A helical minibinder against an EamA domain-containing protein

The target is an EamA domain-containing protein from a viral metagenome, or possibly one domain of it: MSYQDIGALIVTEIIGDFGFQKFANHGGLTSFFVGTSGYIGVVYFLIRSLQGSQILLVNAVWDGLSALIETLAAMIILGEYFDDPWKYLGIALIIAGLFFLKIPMKPQREFKFPRLF

The starting design is a minibinder of 84 residues: DEKKELEEELKDMKLQAKIFSIINTITAIINLLIIIYLIKNATPETKKKAIATILILIFKQIAHDIQLYFYKKLVEEQEEEVNN

Folding the sequences together gives this model.
């Protein structure tokens, strides 16, 4: 598992979520294809991140970082502020969870795509 | 030594596949219940948000299902390596 794979997961997920949100708000096949294409990218980088055979760790990191980045982006870029202290508790728990996972950056083997057939 | 290391990795991979399969099944059930709730309780004010949430939940579940499938293929490849 590498920083590039995790970063690409988050970027492709943001693209996918944005596409589906735009589709829900305004319609259009272009927005739906943007959403679908983003999630195809998510799948690709999820599979690529399985180098080192750590499916549980990959998913914990992905879900935690995705939640953290989406929350911070909403606060900073979209101007959405949470006046509810329970939401800030949720953010703190996400950060604590990631810290306890001790995200390991093992030396990677050469990238080798799994056999499909 | 090397064969023993490969066997230990295979055992760990099988355990992780089993644990993630259980978690993925539970998550799929929860996501289905959330989708049903959103459909039954959508109002004109929440309709657009509900549509977006449903699409995101479906595609995330599909991504996890595909990831699990490929991880099981990796387990099969490791098992072949141990046995050969």
């Amino acid at each position: 598992m590498s920083y590039q794979d995790i970063g690409a997961l988050i970027v492709t997920e943001i693209i996918g979520d944005f596409g589906f949100q735009k589709f829900a708000n305004h319609g259009g096949l272009t927005s739906f294809f943007v959403g679908t294409s983003g999630y195809i990218g998510v799948v690709y980088f999820l599979i690529r991140s399985l180098q080192g055979s750590q499916i549980l760790l990959v998913n914990a990191v992905w879900d935690g970082l995705s939640a953290l980045i989406e929350t911070l982006a909403a606060m900073i870029i979209l101007g959405e502020y949470f006046d509810d202290p329970w939401k800030y508790l949720g953010i703190a728990l996400i950060i604590a969870g990631l810290f306890f996972l001790k995200i390991p950056m093992k030396p990677q083997r050469e990238f080798k795509f799994p056999r499909l057939f | 030594d090397e064969k023993k290391e490969l066997e230990e990795e295979l055992k760990d991979m099988k355990l992780q596949a089993k644990i993630f399969s259980i978690i993925n099944t539970i998550t799929a059930i929860i996501n289905l219940l959330i989708i049903i709730y959103l459909i039954k309780n959508a109002t004109p004010e929440t309709k657009k948000k509900a549509i977006a949430t449903i699409l995101i939940l479906i595609f995330k579940q599909i991504a996890h299902d595909i990831q699990l499938y490929f991880y099981k293929k990796l387990v099969e490849e490791q098992e072949e390596e141990v046995n050969n």

The site is largely helical. The binder's second helix runs from target Ala24 and Asn25, past the aromatic Phe20, Tyr39 and Trp62, to the aliphatic Val43, Leu46, Ile47 and Leu50 and the target's C-terminal tail. Target Glu13, Asp17 and Asp63 add negative charge to this mostly nonpolar surface. The binder's first helix lies against target Ser53, Ile55 and Leu56. All structures and binding effects described here come from computation rather than measurement.

The first variant combines K48L, A63F and E77Q, and comes out far behind the starting design in the prediction. Originally, binder Lys48 hydrogen-bonds to the backbone of target Asn25, Ala63 grazes target Val42, Val43 and Leu46, and Glu77 pairs with target Arg115. The variant cannot be placed reliably on the target. A phenyl ring may crowd the space at position 63, but no mutation can be singled out.

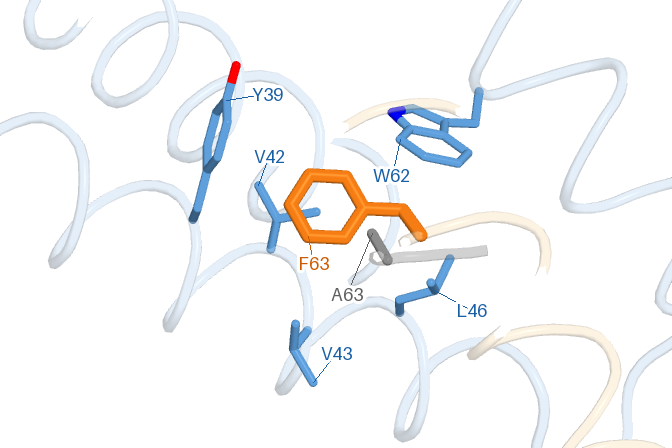
A63F near target Tyr39, Val42, Val43, Leu46 and Trp62, with the old side chain gray, the new one orange and target residues blue. Throughout, dashed lines are the polar contacts of just the one model drawn; the text counts only contacts that most of the models share.

E80S comes out level with the starting design, which remains the best design so far. Serine gives up the salt bridge from the end of the second helix to target Arg115, and binder Glu9 loses its own to target Arg109. These outlying charge pairs appear to contribute little.

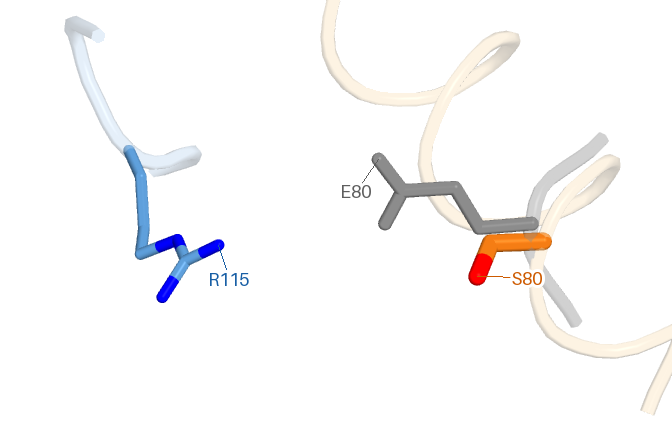
E80S beside target Arg115.

With Y69L, the prediction is essentially unchanged. Binder Tyr69 only brushes target Leu116 and leucine finds no lasting partner, so there is probably little to lose.

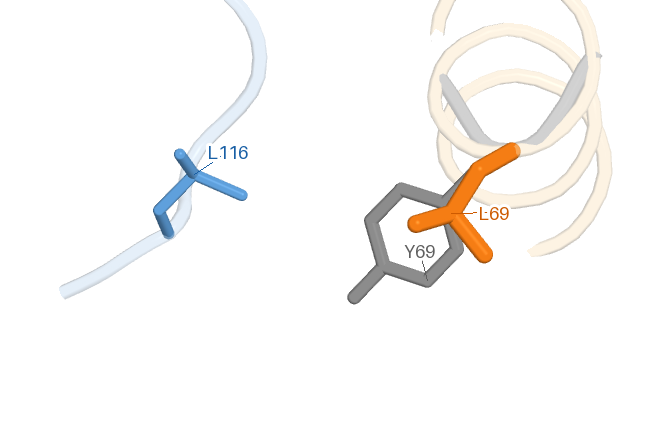
Y69L beside target Leu116.

Y71F draws level. Removing the hydroxyl costs a hydrogen bond to the backbone of target Ser53, but the ring still rests on target Leu50, Ser53 and Ile55. The hydrogen bond seems dispensable while that packing remains.

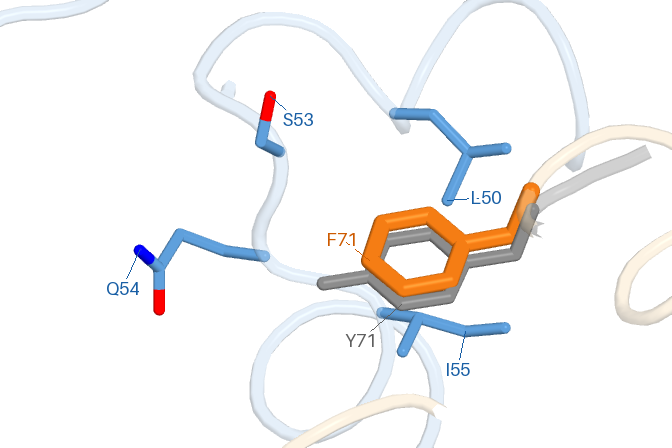
Y71F with target Leu50, Ser53, Gln54 and Ile55.

Together, E9I, I23L and E77A come out neither ahead nor behind. In the first helix, Ile9 trades a salt bridge with target Arg109 for simple contact, and Leu23 skims target Leu56 as isoleucine does. Ala77 abandons target Arg115, again suggesting that the tail's arginines are optional partners.

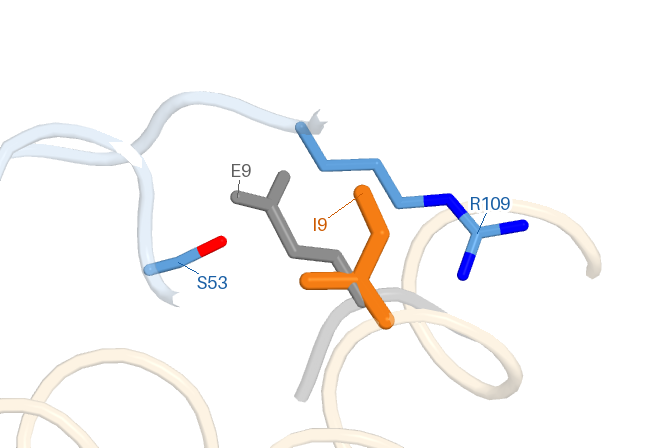
E9I with target Ser53 and Arg109.

F70Y leaves the prediction about where it stands. Either ring lies against target Ile47, Pro114 and Leu116, and the added hydroxyl gains no hydrogen bond to the target.

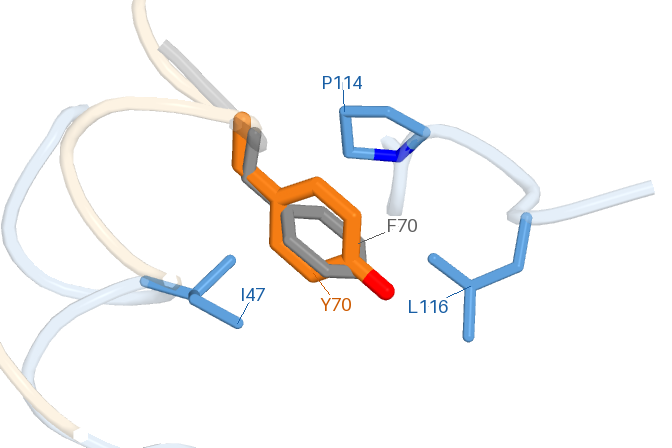
F70Y with target Ile47, Pro114 and Leu116.

A variant joining I19L and I66V to F70Y also comes out level. Binder Leu19 keeps target Leu56, Val66 keeps target Val43, and Tyr70 keeps the original ring's partners. These nonpolar contacts seem to tolerate modest changes of shape.

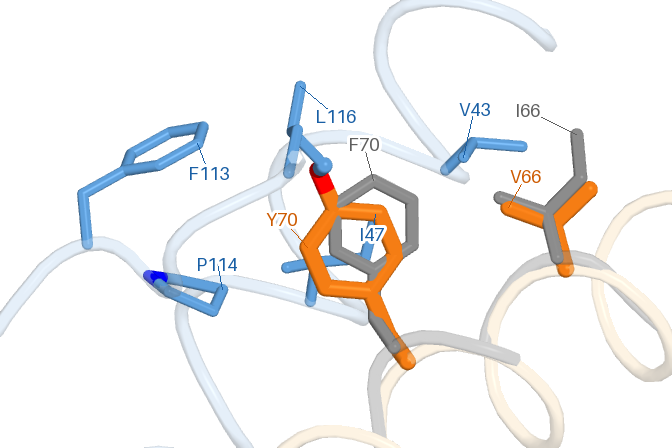
F70Y and I66V with target Val43, Ile47, Phe113, Pro114 and Leu116.

The combination of F59K, I66Y and Y71W falls far behind in the prediction. In the starting design, binder Phe59 sits among target Phe20, Thr36 and Tyr39. Lysine would bring a charge into that aromatic patch, while the other mutations add bulk beside target Val43 and Leu50. Any of these could be responsible, and the modelled complex is too uncertain to say which.

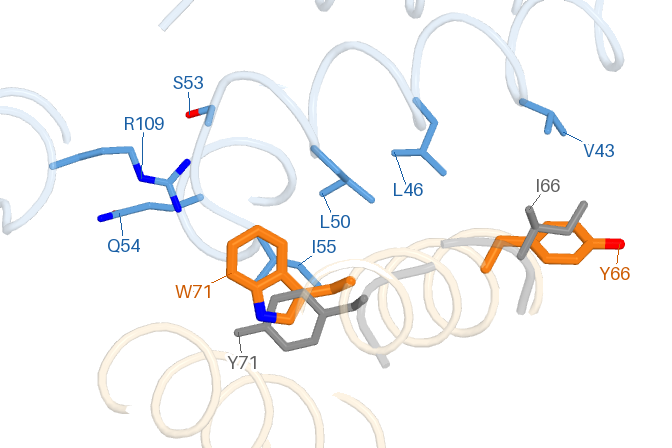
Y71W and I66Y with target residues including Val43, Leu46, Leu50 and Ile55.

Q16V, K48N and F59R likewise come out far behind. Valine cannot make the hydrogen bonds from binder Gln16 to the backbone of target Ser53 and Ile55, asparagine shortens the reach toward target Asn25, and arginine puts a charge in place of Phe59. No dependable binding geometry emerges, but the repeated loss of that ring makes it a suspect.

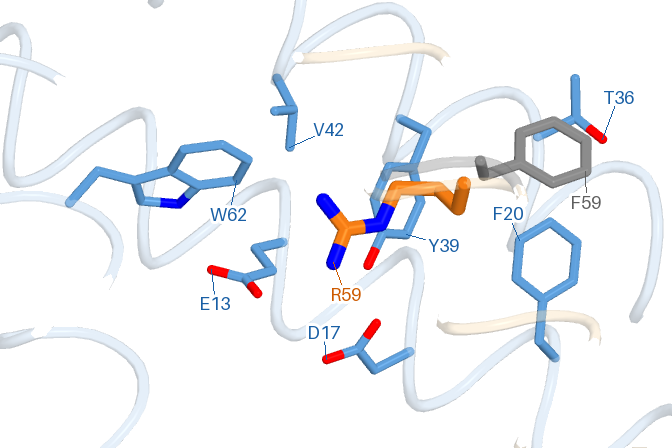
F59R, laid onto the earlier design's pose, with target residues including Phe20, Thr36 and Tyr39.

With I51F, L55F and Y71M, the design comes out behind. Binder Ile51 originally touches target Ala24, and Leu55 meets target Phe20 and Phe23. Larger rings may fit poorly there, or methionine may be a poor substitute for the ring against target Leu50 and Ile55. The variant's placement is too doubtful to decide.

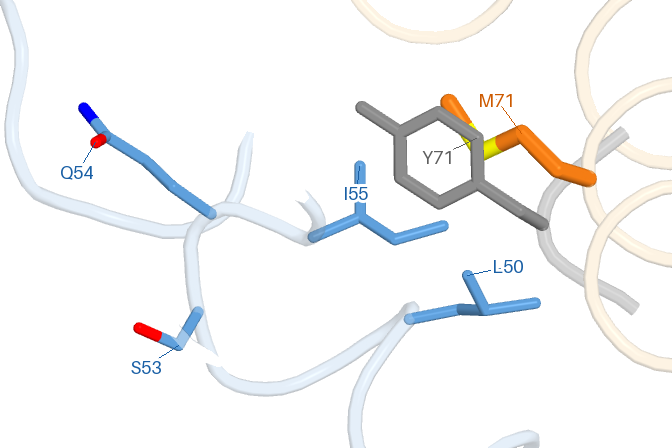
Y71M with target Leu50, Ser53, Gln54 and Ile55.

I19F comes out even with the starting design, still the best design so far. The ring takes over the first helix's contact with target Leu56, but its extra surface finds no further partner.

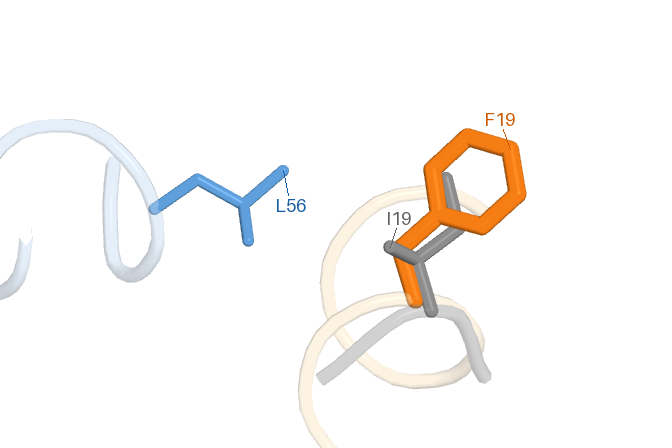
I19F beside target Leu56.

E77W makes no appreciable difference to the prediction. The glutamate's salt bridge and backbone hydrogen bond with target Arg115 disappear, and tryptophan forms no steady contact. As with alanine here, the loss seems affordable.

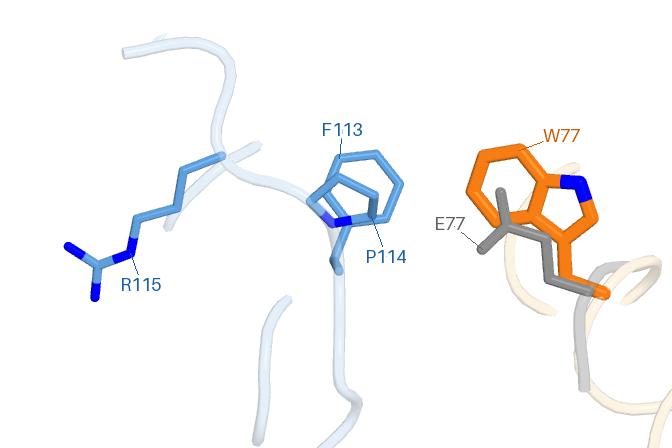
E77W with target Phe113, Pro114 and Arg115.

The variant carrying L55K, L68F and L74F holds level. Binder Lys55 loses target Phe20 but retains Phe23, plausibly through its hydrocarbon stem. Binder Phe68 remains at the fringe of target Ile55, and Phe74 adds target Ile47 to its contacts with Leu50 and Pro114. Gains and losses may cancel, or all may be small.

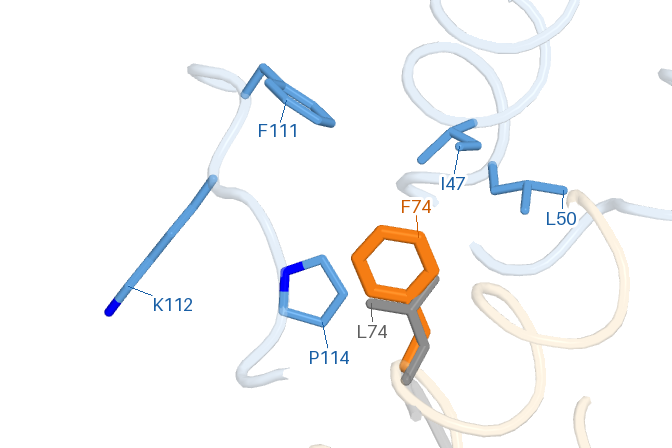
L74F with target Ile47, Leu50, Phe111, Lys112 and Pro114.

A17L moves the design neither ahead nor behind. Neither side chain at this first-helix position engages the target steadily. Binder Tyr71 loses its hydrogen bond to target Ser53, which again appears to cost little.

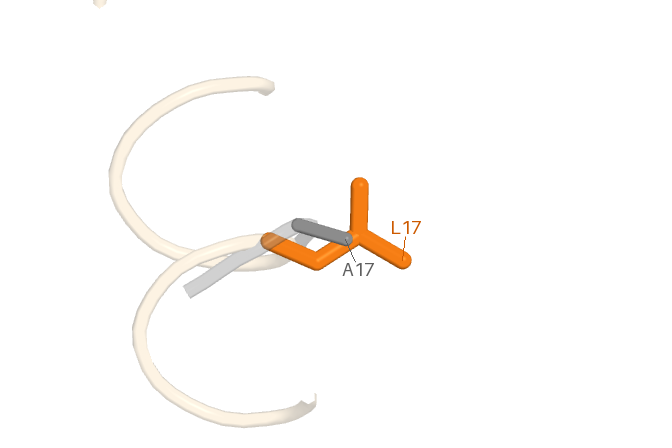
A17L, with no target residue near enough to be drawn.

F59S, Q67R and Y71F put the design far behind in the prediction. Y71F is neutral alone, so suspicion falls on the others. Serine removes the ring at 59, and arginine replaces binder Gln67, which fits among target Leu46, Leu50 and Ile55 and hydrogen-bonds to target Asn59. A longer, charged side chain may not suit that space, though there is no trustworthy complex to show it.

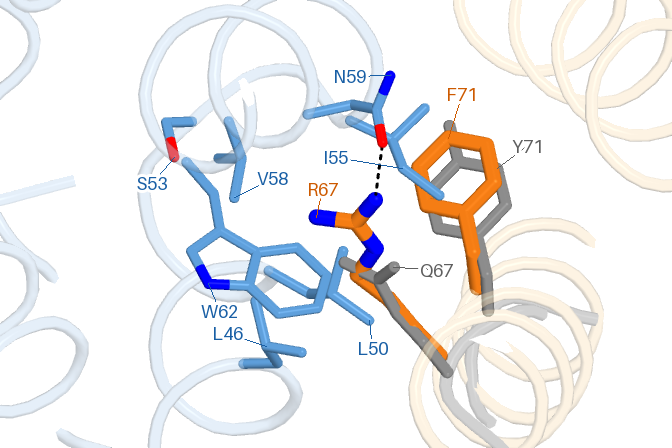
Q67R and Y71F with target residues including Leu46, Leu50, Ile55 and Asn59.

Made together, Q16N, A52L and L55P come out behind. Binder Asn16 touches target Gln54 and Leu56 without glutamine's backbone hydrogen bonds. Leu52 spreads from target Gln21 onto Phe20 and Ala24, Pro55 loses target Phe23, and binder Lys48 loses its hydrogen bond to target Asn25. Proline, which interrupts a helix's hydrogen bonding, is a likely culprit, but crowding by Leu52 is also possible.

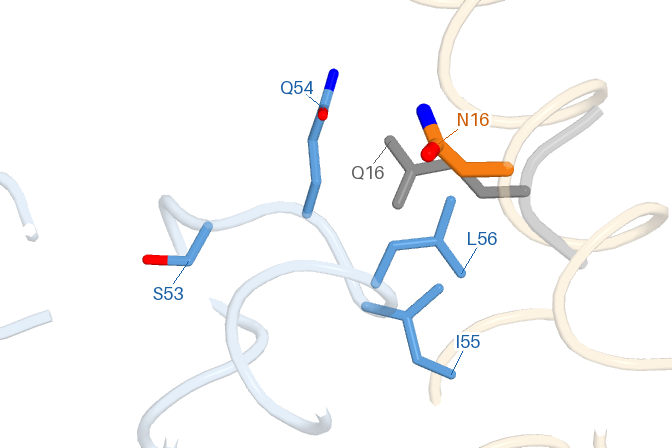
Q16N with target Ser53, Gln54, Ile55 and Leu56.

H64Y comes out ahead in the prediction and becomes the best design so far. Midway along the second helix, histidine lies against target Trp62 and hydrogen-bonds to target Asn59. Tyrosine keeps the tryptophan contact and bonds to target Asp63 instead. Its longer reach may suit that carboxylate, although His64 also bonds to it in two earlier variants that bring no gain. A new hydrogen bond from binder Asp12 to target Ser53 may contribute as well.

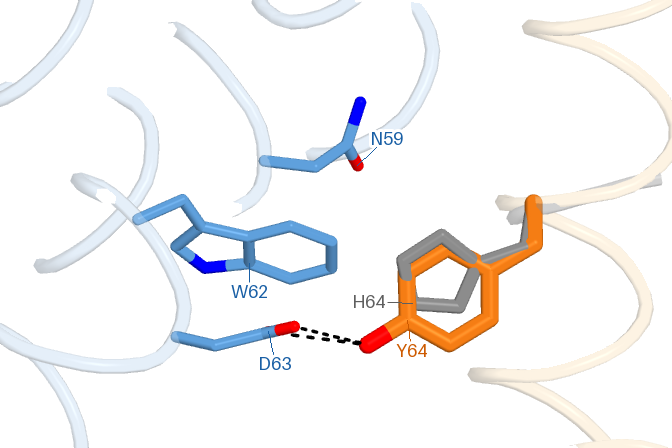
H64Y with target Asn59, Trp62 and Asp63.

On that background, Q16N, K49Q and Y64K come out ahead, and all three are carried forward. Binder Lys64 still lies against target Trp62 and now forms a salt bridge with Asp63, a natural role for a hydrocarbon chain tipped with positive charge. Gln49 hydrogen-bonds to target Gln21, where lysine has no steady partner. Asn16 gives up its hydrogen bonds to the target backbone and rests on target Gln54 and Leu56. The new polar contacts plausibly explain the gain, but no variant separates the three mutations.

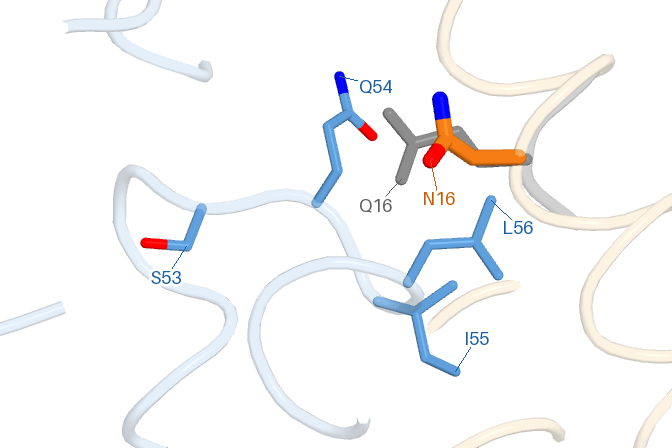
Q16N beside target Ser53, Gln54, Ile55 and Leu56.

I19V comes out level with this new best design so far and is not kept. Valine reaches target Leu56 just as isoleucine, leucine and phenylalanine do, suggesting that size matters little here.

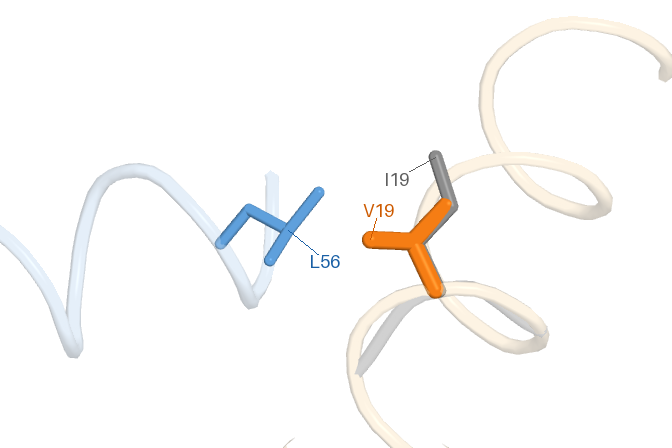
I19V beside target Leu56.

The best design overall differs from the start by Q16N, K49Q and H64K. It comes out far ahead of the start in the prediction, with a confidently modelled interface: DEKKELEEELKDMKLNAKIFSIINTITAIINLLIIIYLIKNATPETKKQAIATILILIFKQIAKDIQLYFYKKLVEEQEEEVNN

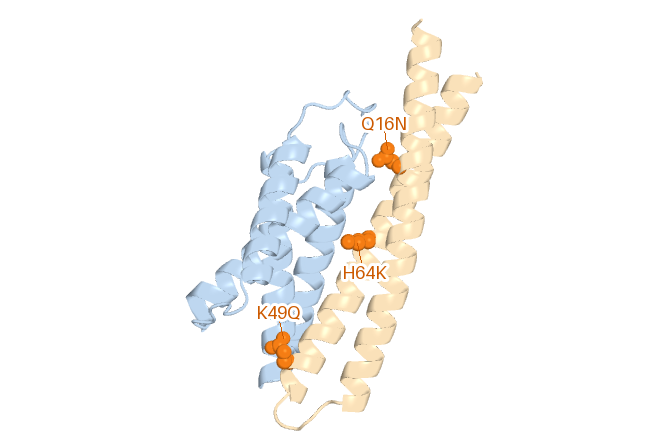
The final complex, with the target pale blue, the binder pale orange and side chains that differ from the start as orange spheres.

Against this target, the predictions favor a long helix with a nonpolar face and a few well-placed polar groups. Binder Phe59 supplies a ring for target Phe20 and Tyr39, supported by Leu55 and Ile56, while Ile66, Phe70, Tyr71 and Leu74 cover the target's aliphatic surface. Position 64 offers the clearest predicted gain, with a side chain that can lie along target Trp62 and reach Asp63: tyrosine, or lysine in the company of Asn16 and Gln49. The favored design also pairs binder Lys60 with target Glu13 and Glu70, Gln67 with target Asn59, and Gln49 with target Gln21.

The predictions disfavor variants with charged or small polar residues at binder position 59, a bulky ring at 63, arginine at 67 or proline at 55, although each warning rests on combined mutations. They are largely indifferent to nonpolar size at 19, to ring hydroxyls at 70 and 71, and to salt bridges with the target's tail.